# Nanobody variants against superoxide dismutase

The target is superoxide dismutase from Alphaproteobacteria.

Target sequence: MKVFVIATRNPNKPAEDFAPLMDPEADYALKLYKDGFIREIYSRTDGKGALCVVESENESSALEKLSELPLAKAGLLSFEVYGTSAYRGMIRGI

Starting nanobody, numbered sequentially along the chain: QVQLVESGGGLVQAGGSLRLSCAASGRYIVLLAMGWFRRAPGKEREFVATIIWADGTTFYTDSVKGRFTISRDHAKNTVSLQMNSLRPEDTAVYYCAAVSFRITSAKEEDFQYWGQGTRVTVSA

A model of the two together, with the target as the first chain:
Amino acid sequence: MKVFVIATRNPNKPAEDFAPLMDPEADYALKLYKDGFIREIYSRTDGKGALCVVESENESSALEKLSELPLAKAGLLSFEVYGTSAYRGMIRGI
Amino acid sequence: QVQLVESGGGLVQAGGSLRLSCAASGRYIVLLAMGWFRRAPGKEREFVATIIWADGTTFYTDSVKGRFTISRDHAKNTVSLQMNSLRPEDTAVYYCAAVSFRITSAKEEDFQYWGQGTRVTVSA
């Protein structure tokens, strides 16, 4: 299942809480990418976080893995999760 | 966007019981904790109880331990507060609160979403 994720940084926490975790966050995100969990990841143009596409069995499993990210563990990152299936209009007549 | 709607407040005699309920709406935002705060007349809002949504771990302020029980219902997306052995000092407006970030404390500033409150009055 493709799960679309909006990741948002905690707006009530100061920049100094984020700074020491930014490199570990990037390292862990790269690990999740190399493992085939993160399929696409982008920085949001509003500066509030990231948007990613993950491969998972369901929304719950996706959230479990995302919650291991350093920023998430530190209470600095929250998620909106959108589970998907094949778009009916694209697979009609197959 | 998350909306929290409390219910179950009212007037009760000391030693009585009430059950508060809070329904959370918001399909895609993942809530990590929900809880209850209260504000007594002339006082600042104080922590009452919190439940961690995923594993059901609970925390209580000392003055309510053994009398109040917080619980969650995944199917209804609700949190409840069972209040037993009520005392006049429990008289307050009770607020439901929720957060989408992992919290390490039960401070008011750690919670993002708030209900409008439900009044509980405990008569002597």
């Amino acid at each position: 299942m493709k799960v679309f994720v909006i990741a948002t940084r905690n707006p009530n926490k100061p920049a100094e809480d984020f700074a020491p975790l930014m490199d570990p966050e990037a390292d862990y995100a790269l690990k999740l990418y190399k493992d085939g969990f993160i399929r696409e990841i982008y920085s949001r143009t509003d500066g509030k976080g990231a948007l990613c596409v993950v491969e998972s069995e369901n929304e719950s499993s996706a959230l479990e893995k995302l919650s291991e990210l350093p920023l998430a563990k530190a209470g600095l990152l929250s998620f909106e999760v959108y589970g998907t299936s094949a778009y009916r209009g694209m697979i009609r007549g197959i | 966007q998350v909306q929290l709607v409390e219910s179950g407040g009212g007037l009760v005699q000391a030693g009585g019981s009430l059950r508060l309920s809070c329904a959370a709406s918001g399909r895609y935002i993942v809530l990590l904790a929900m809880g209850w705060f209260r504000r007594a007349p002339g006082k600042e809002r104080e922590f009452v109880a919190t439940i961690i949504w995923a594993d059901g771990t609970t925390f209580y302020t000392d003055s309510v331990k053994g009398r109040f029980t917080i619980s969650r219902d995944h199917a209804k997306n609700t949190v409840s507060l069972q209040m037993n052995s009520l005392r006049p000092e429990d008289t307050a407006v009770y607020y439901c609160a929720a957060v989408s970030f992992r919290i390490t404390s039960a401070k008011e500033e750690d919670f993002q979403y708030w209900g409008q409150g439900t009044r509980v009055t405990v008569s002597a």

All structures and binding effects described here are predicted by computation, not measured in a laboratory.

## S100T and R102I

Making the swaps S100T and R102I together in the binder's CDR3 loop gives a variant that ranks worse than the starting design. Originally, Ser100 lightly touches target Leu77 and Ser78, and Arg102 rests against target Lys73. The variant has no reliably modelled binding position, neither swap can be singled out, and both are dropped.

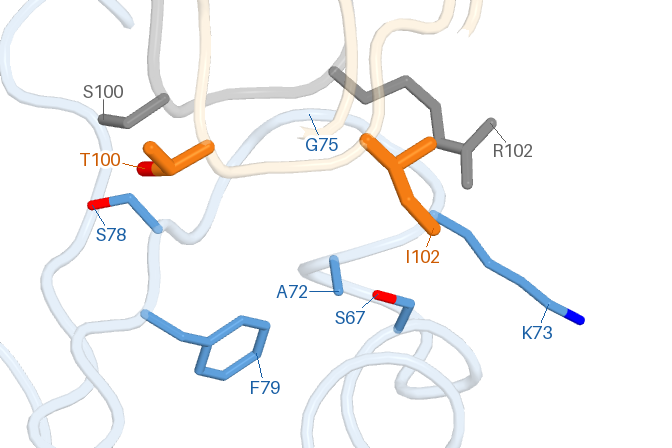
S100T and R102I, with old side chains in gray, new ones in orange, and target residues including Lys73 and Ser78 in blue. The close-ups each come from a single predicted structure, whose polar contacts are dashed; only those that persist from model to model count as bonds in the text.

## M34R

The variant with M34R, in CDR1, is predicted to bind far more tightly and becomes the best design so far. Neither methionine nor arginine makes a lasting target contact here. Elsewhere, binder Leu32 gains packing against target Phe79, while binder Phe101 loses its contact with target Pro11. The benefit therefore seems indirect, perhaps arising from how the binding loops are supported.

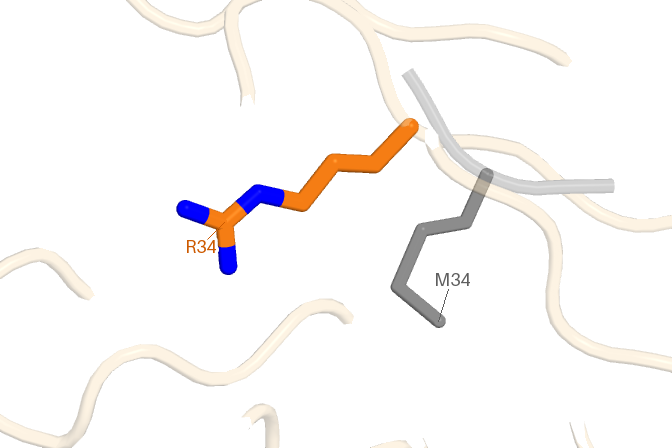
M34R, with no target residue near enough to be drawn.

## L32Y and S100H

The variant combining L32Y in CDR1 with S100H in CDR3 comes out far behind in the prediction and is set aside. Leu32 lies against the hydrophobic target residues Leu63 and Phe79, while Ser100 grazes target Leu77 and Ser78. With both replaced, the nanobody cannot be placed confidently. Either new ring might crowd the interface.

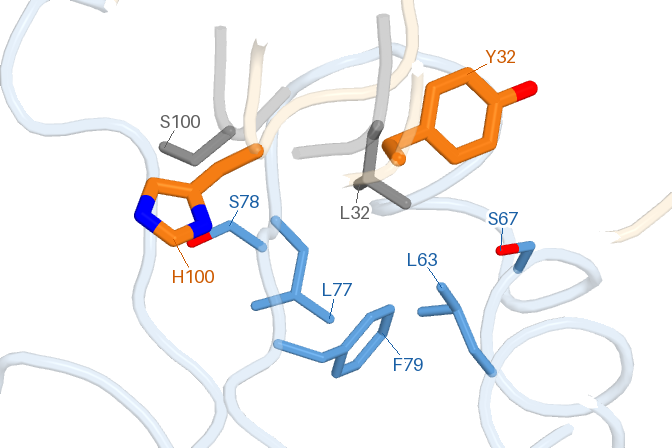
L32Y and S100H beside target Leu63, Leu77, Ser78 and Phe79.

## S100D and R102G

Together, the CDR3 swaps S100D and R102G are computed to be strongly unfavorable and are not kept. Beforehand, Ser100 skims target Leu77 and Ser78, and Arg102 meets target Lys73; afterward, no dependable complex emerges. Aspartate may be costly to shield from water, and glycine may loosen the loop, but these effects cannot be separated.

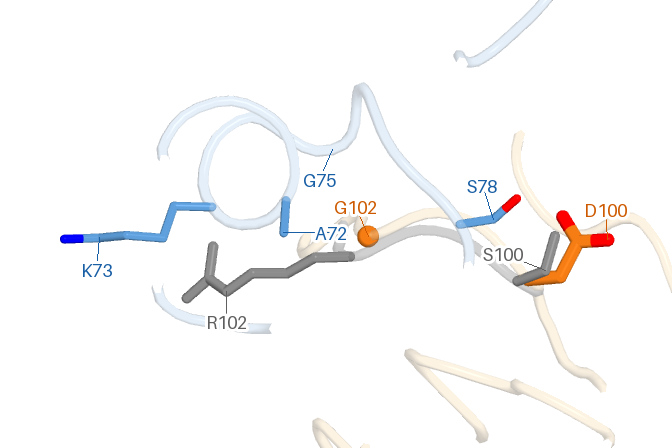
S100D and R102G laid onto the earlier design's pose, near target Ala72, Lys73, Gly75 and Ser78.

## S100T and R102I with Arg34 present

Applied to the design carrying M34R, S100T and R102I rank better, and both are carried forward. Thr100 keeps serine's light contact with target Leu77 and Ser78. Ile102 trades arginine's packing against target Lys73 for glancing contacts with Ser67, Ala72, Lys73 and Gly75. Removing a positive charge beside lysine could help, as could stiffening the loop with branched side chains. Since the same pair ranks worse with Met34, its value evidently depends on the rest of the binder.

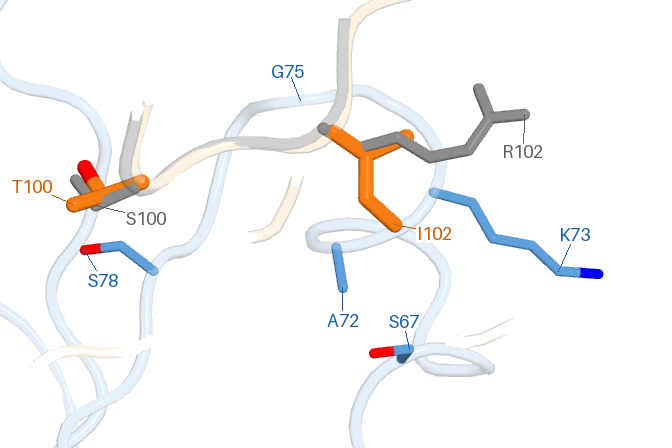
S100T and R102I with target Ser67, Ala72, Lys73, Gly75 and Ser78.

## I102W

With I102W in CDR3, the nanobody is predicted to bind more weakly, so isoleucine stays. Tryptophan presses against the target's helical residues Ser67, Ala72 and Lys73, which isoleucine only brushes. The fuller contact does not explain the result, although accommodating so large a ring might strain the loop.

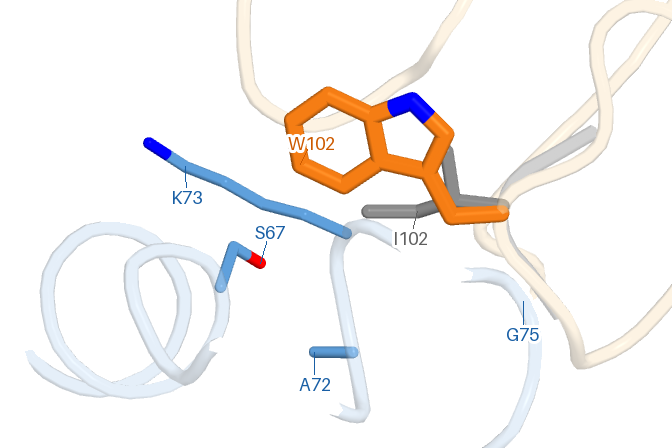
I102W beside target Ser67, Ala72, Lys73 and Gly75.

## V30F and F101I

Pairing V30F in CDR1 with F101I in CDR3 ranks far worse than the best design so far, and neither swap is retained. Val30 sits against target Leu63, Phe79 and Val81 and shares a backbone hydrogen bond with Phe79. Binder Phe101 covers target Asn10 and the stretch from Gly75 to Ser78. Both replacements are hydrophobic, yet the variant's placement becomes uncertain, suggesting that shape matters at one or both sites.

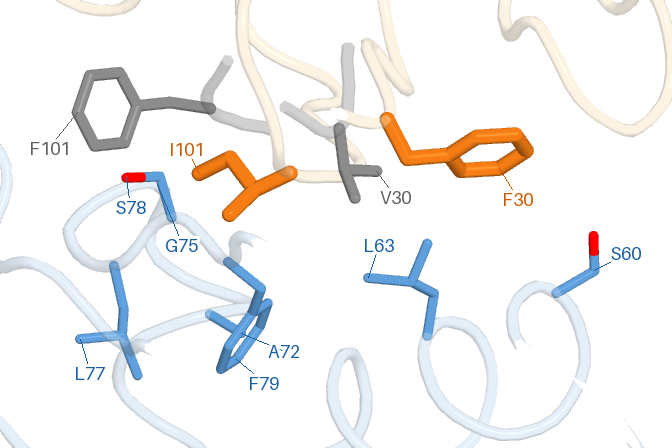
V30F and F101I among target residues including Leu63, Gly75, Leu77 and Phe79.

## Y28F

The CDR1 swap Y28F leaves the ranking essentially unchanged and is not adopted. Like tyrosine, phenylalanine lies against target Tyr82 and forms a backbone hydrogen bond with target Val81. The hydroxyl group of binder Tyr28 thus appears to contribute little.

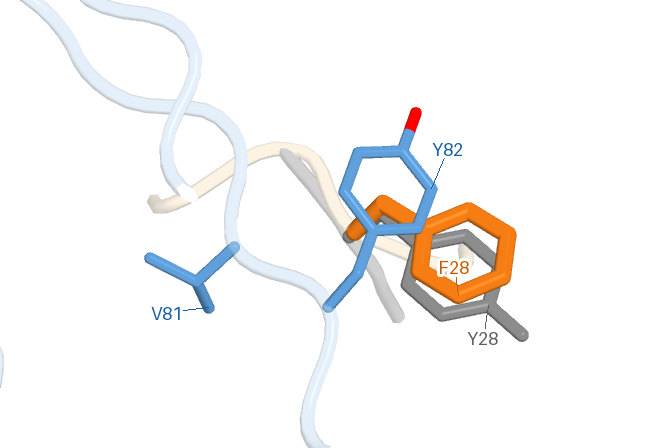
Y28F next to target Val81 and Tyr82.

## F101V

With F101V alone in CDR3, the nanobody is predicted to bind far more weakly, and phenylalanine is retained. Phe101 spans target Asn10, Gly75, Leu76, Leu77 and Ser78, whereas the valine variant has no convincing bound arrangement. A short, branched side chain probably cannot cover the surface reached by a broad, flat ring.

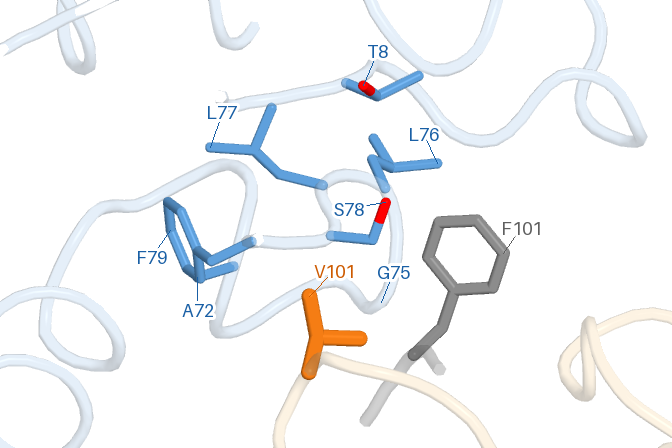
F101V with target Thr8, Ala72 and Gly75 through Phe79.

## Y28Q

Y28Q in CDR1 comes out about level in the prediction, leaving the best design so far as it is. Glutamine preserves both the backbone hydrogen bond to target Val81 and the contact with target Tyr82. An aromatic ring seems unnecessary here, consistent with an interaction made largely through the main chain.

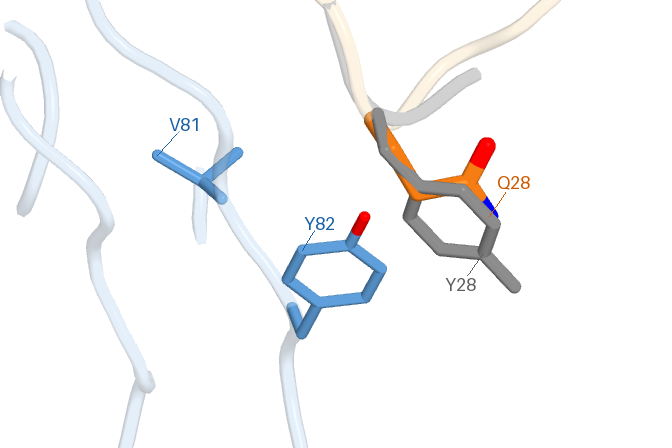
Y28Q alongside target Val81 and Tyr82.

## I102V

Shortening a CDR3 side chain with I102V is computed to be roughly neutral, and Ile102 remains. Valine still grazes target Ala72, Lys73 and Gly75 but no longer reaches Ser67. That faint contact, and isoleucine's extra carbon, apparently matter little.

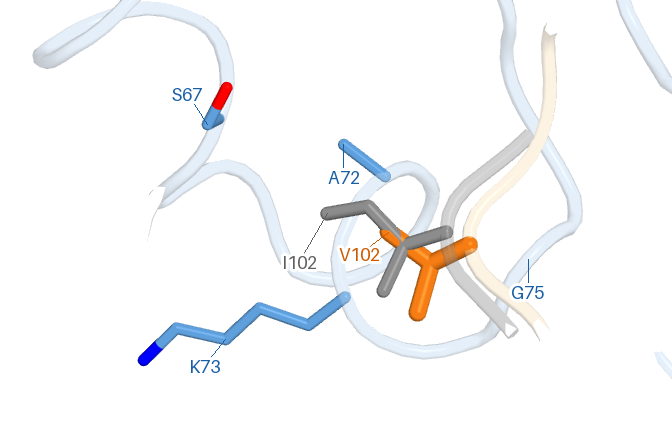
I102V near target Ser67, Ala72, Lys73 and Gly75.

## I29K and F101Q

A variant with I29K in CDR1 and F101Q in CDR3 ranks far worse and is discarded. Ile29 only skims target Phe79 and Glu80, while Phe101 lies across target Asn10 and Gly75 through Ser78. The new contacts cannot be assigned reliably. Losing the ring could suffice, as F101V suggests, but the lysine may also contribute.

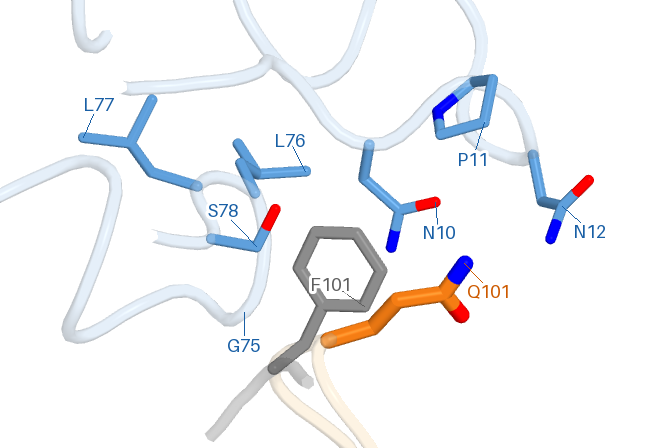
F101Q laid onto the earlier design's pose, with target residues including Asn10 and Gly75 through Ser78.

## I29Y

The single CDR1 swap I29Y is computed to be strongly unfavorable, so Ile29 stays. In place of isoleucine's slight contacts with target Phe79 and Glu80, tyrosine settles against target Glu59 and Val81. The change of partners suggests that the larger residue shifts the loop or the whole binder. Even a lightly contacting position may have little room to spare.

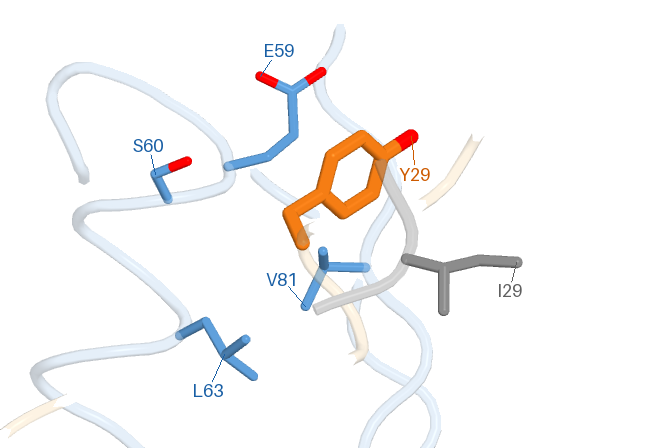
I29Y with the old binder laid onto the new pose, near target Glu59, Ser60, Leu63 and Val81.

## Y28A and T100L

Combining Y28A in CDR1 with T100L in CDR3 puts the variant far behind in the prediction, and neither swap is kept. Ala28 still meets target Tyr82, but the backbone hydrogen bond to target Val81 disappears. Leu100, like threonine, only brushes target Leu77 and Ser78. The cost could reflect the missing bond or a disturbance of CDR3 by the bulkier leucine.

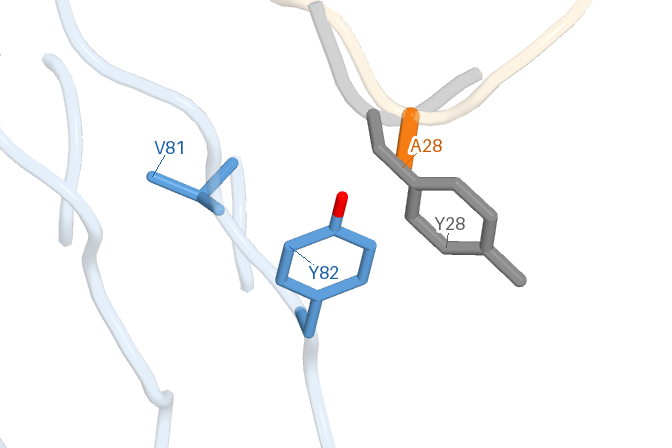
Y28A with target Val81 and Tyr82.

## F101S

The CDR3 swap F101S ranks far worse and is not kept. Phenylalanine's packing against target Asn10 and Gly75 through Ser78 gives way to an uncertain placement. Small, polar serine presumably cannot replace the ring's broad surface, in keeping with the result for valine.

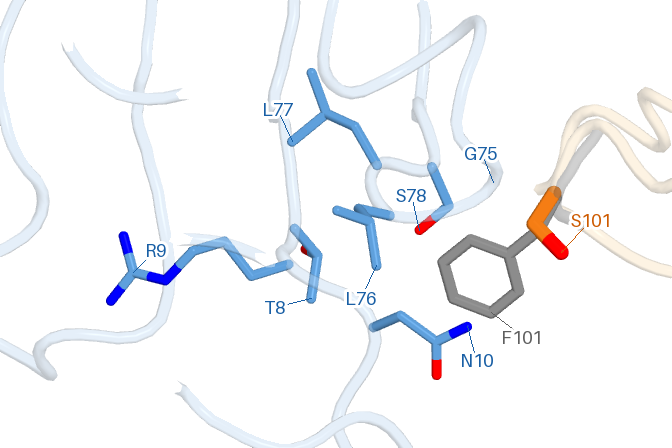
F101S laid onto the earlier design's pose, near target Thr8 through Asn10 and Gly75 through Ser78.

## Y28G and D55G

With Y28G in CDR1 and D55G in CDR2, the nanobody is predicted to bind more tightly, and both swaps are kept. Gly28 gives up the packing against target Tyr82 but retains the backbone bond to Val81. Whereas Asp55 has no lasting target contact, the Gly55 backbone forms a hydrogen bond to target Glu64. That glutamate also gains packing from binder Ala54 and a salt bridge with Arg72 of the binder's framework. Removing aspartate's negative charge plausibly lets CDR2 approach Glu64, although neither swap is tested alone.

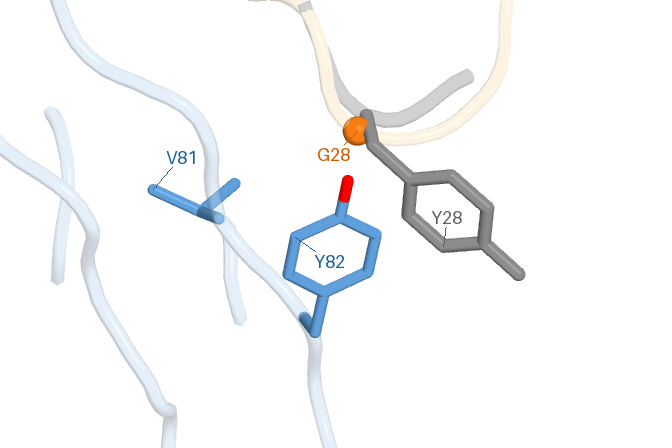
Y28G beside target Val81 and Tyr82.

## What the target wants from a binder

The best design overall carries Y28G, M34R, D55G, S100T and R102I, ranks far better than the start, and has a confidently predicted interface.

Final sequence: QVQLVESGGGLVQAGGSLRLSCAASGRGIVLLARGWFRRAPGKEREFVATIIWAGGTTFYTDSVKGRFTISRDHAKNTVSLQMNSLRPEDTAVYYCAAVTFIITSAKEEDFQYWGQGTRVTVSA

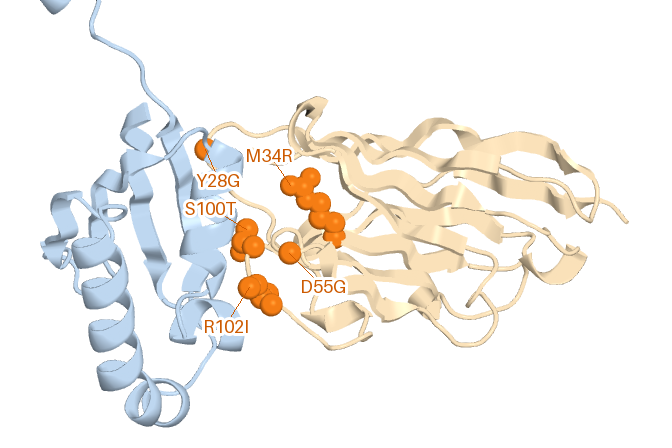
The whole final complex, with the target in pale blue, the binder in pale orange and side chains that differ from the start as orange spheres.

The predictions favor a binder whose CDR1 backbone, at positions 28 and 30, hydrogen-bonds to the target strand at Val81 and Phe79. Position 28 appears to need no particular side chain, provided that its bond survives. Compact hydrophobic binder residues, Val30 and Leu32, suit the target patch formed by Leu63, Phe79 and Val81. Arginine is favored over methionine at binder position 34, apparently through an indirect effect. In CDR3, the predictions favor phenylalanine at 101, since every variant replacing it ranks far worse. With Arg34 present, its preferred neighbors are threonine at 100 and isoleucine or valine at 102.

Along the target helix, the favored design engages Glu64 through binder Ala54, Gly55 and Arg72, and target Ser60 through binder His74. The predictions argue against large rings at binder positions 29 and 102 and, less certainly because the relevant swaps come in pairs, against extra bulk at 30, 32 and 100 or a negative charge at 55 and 100.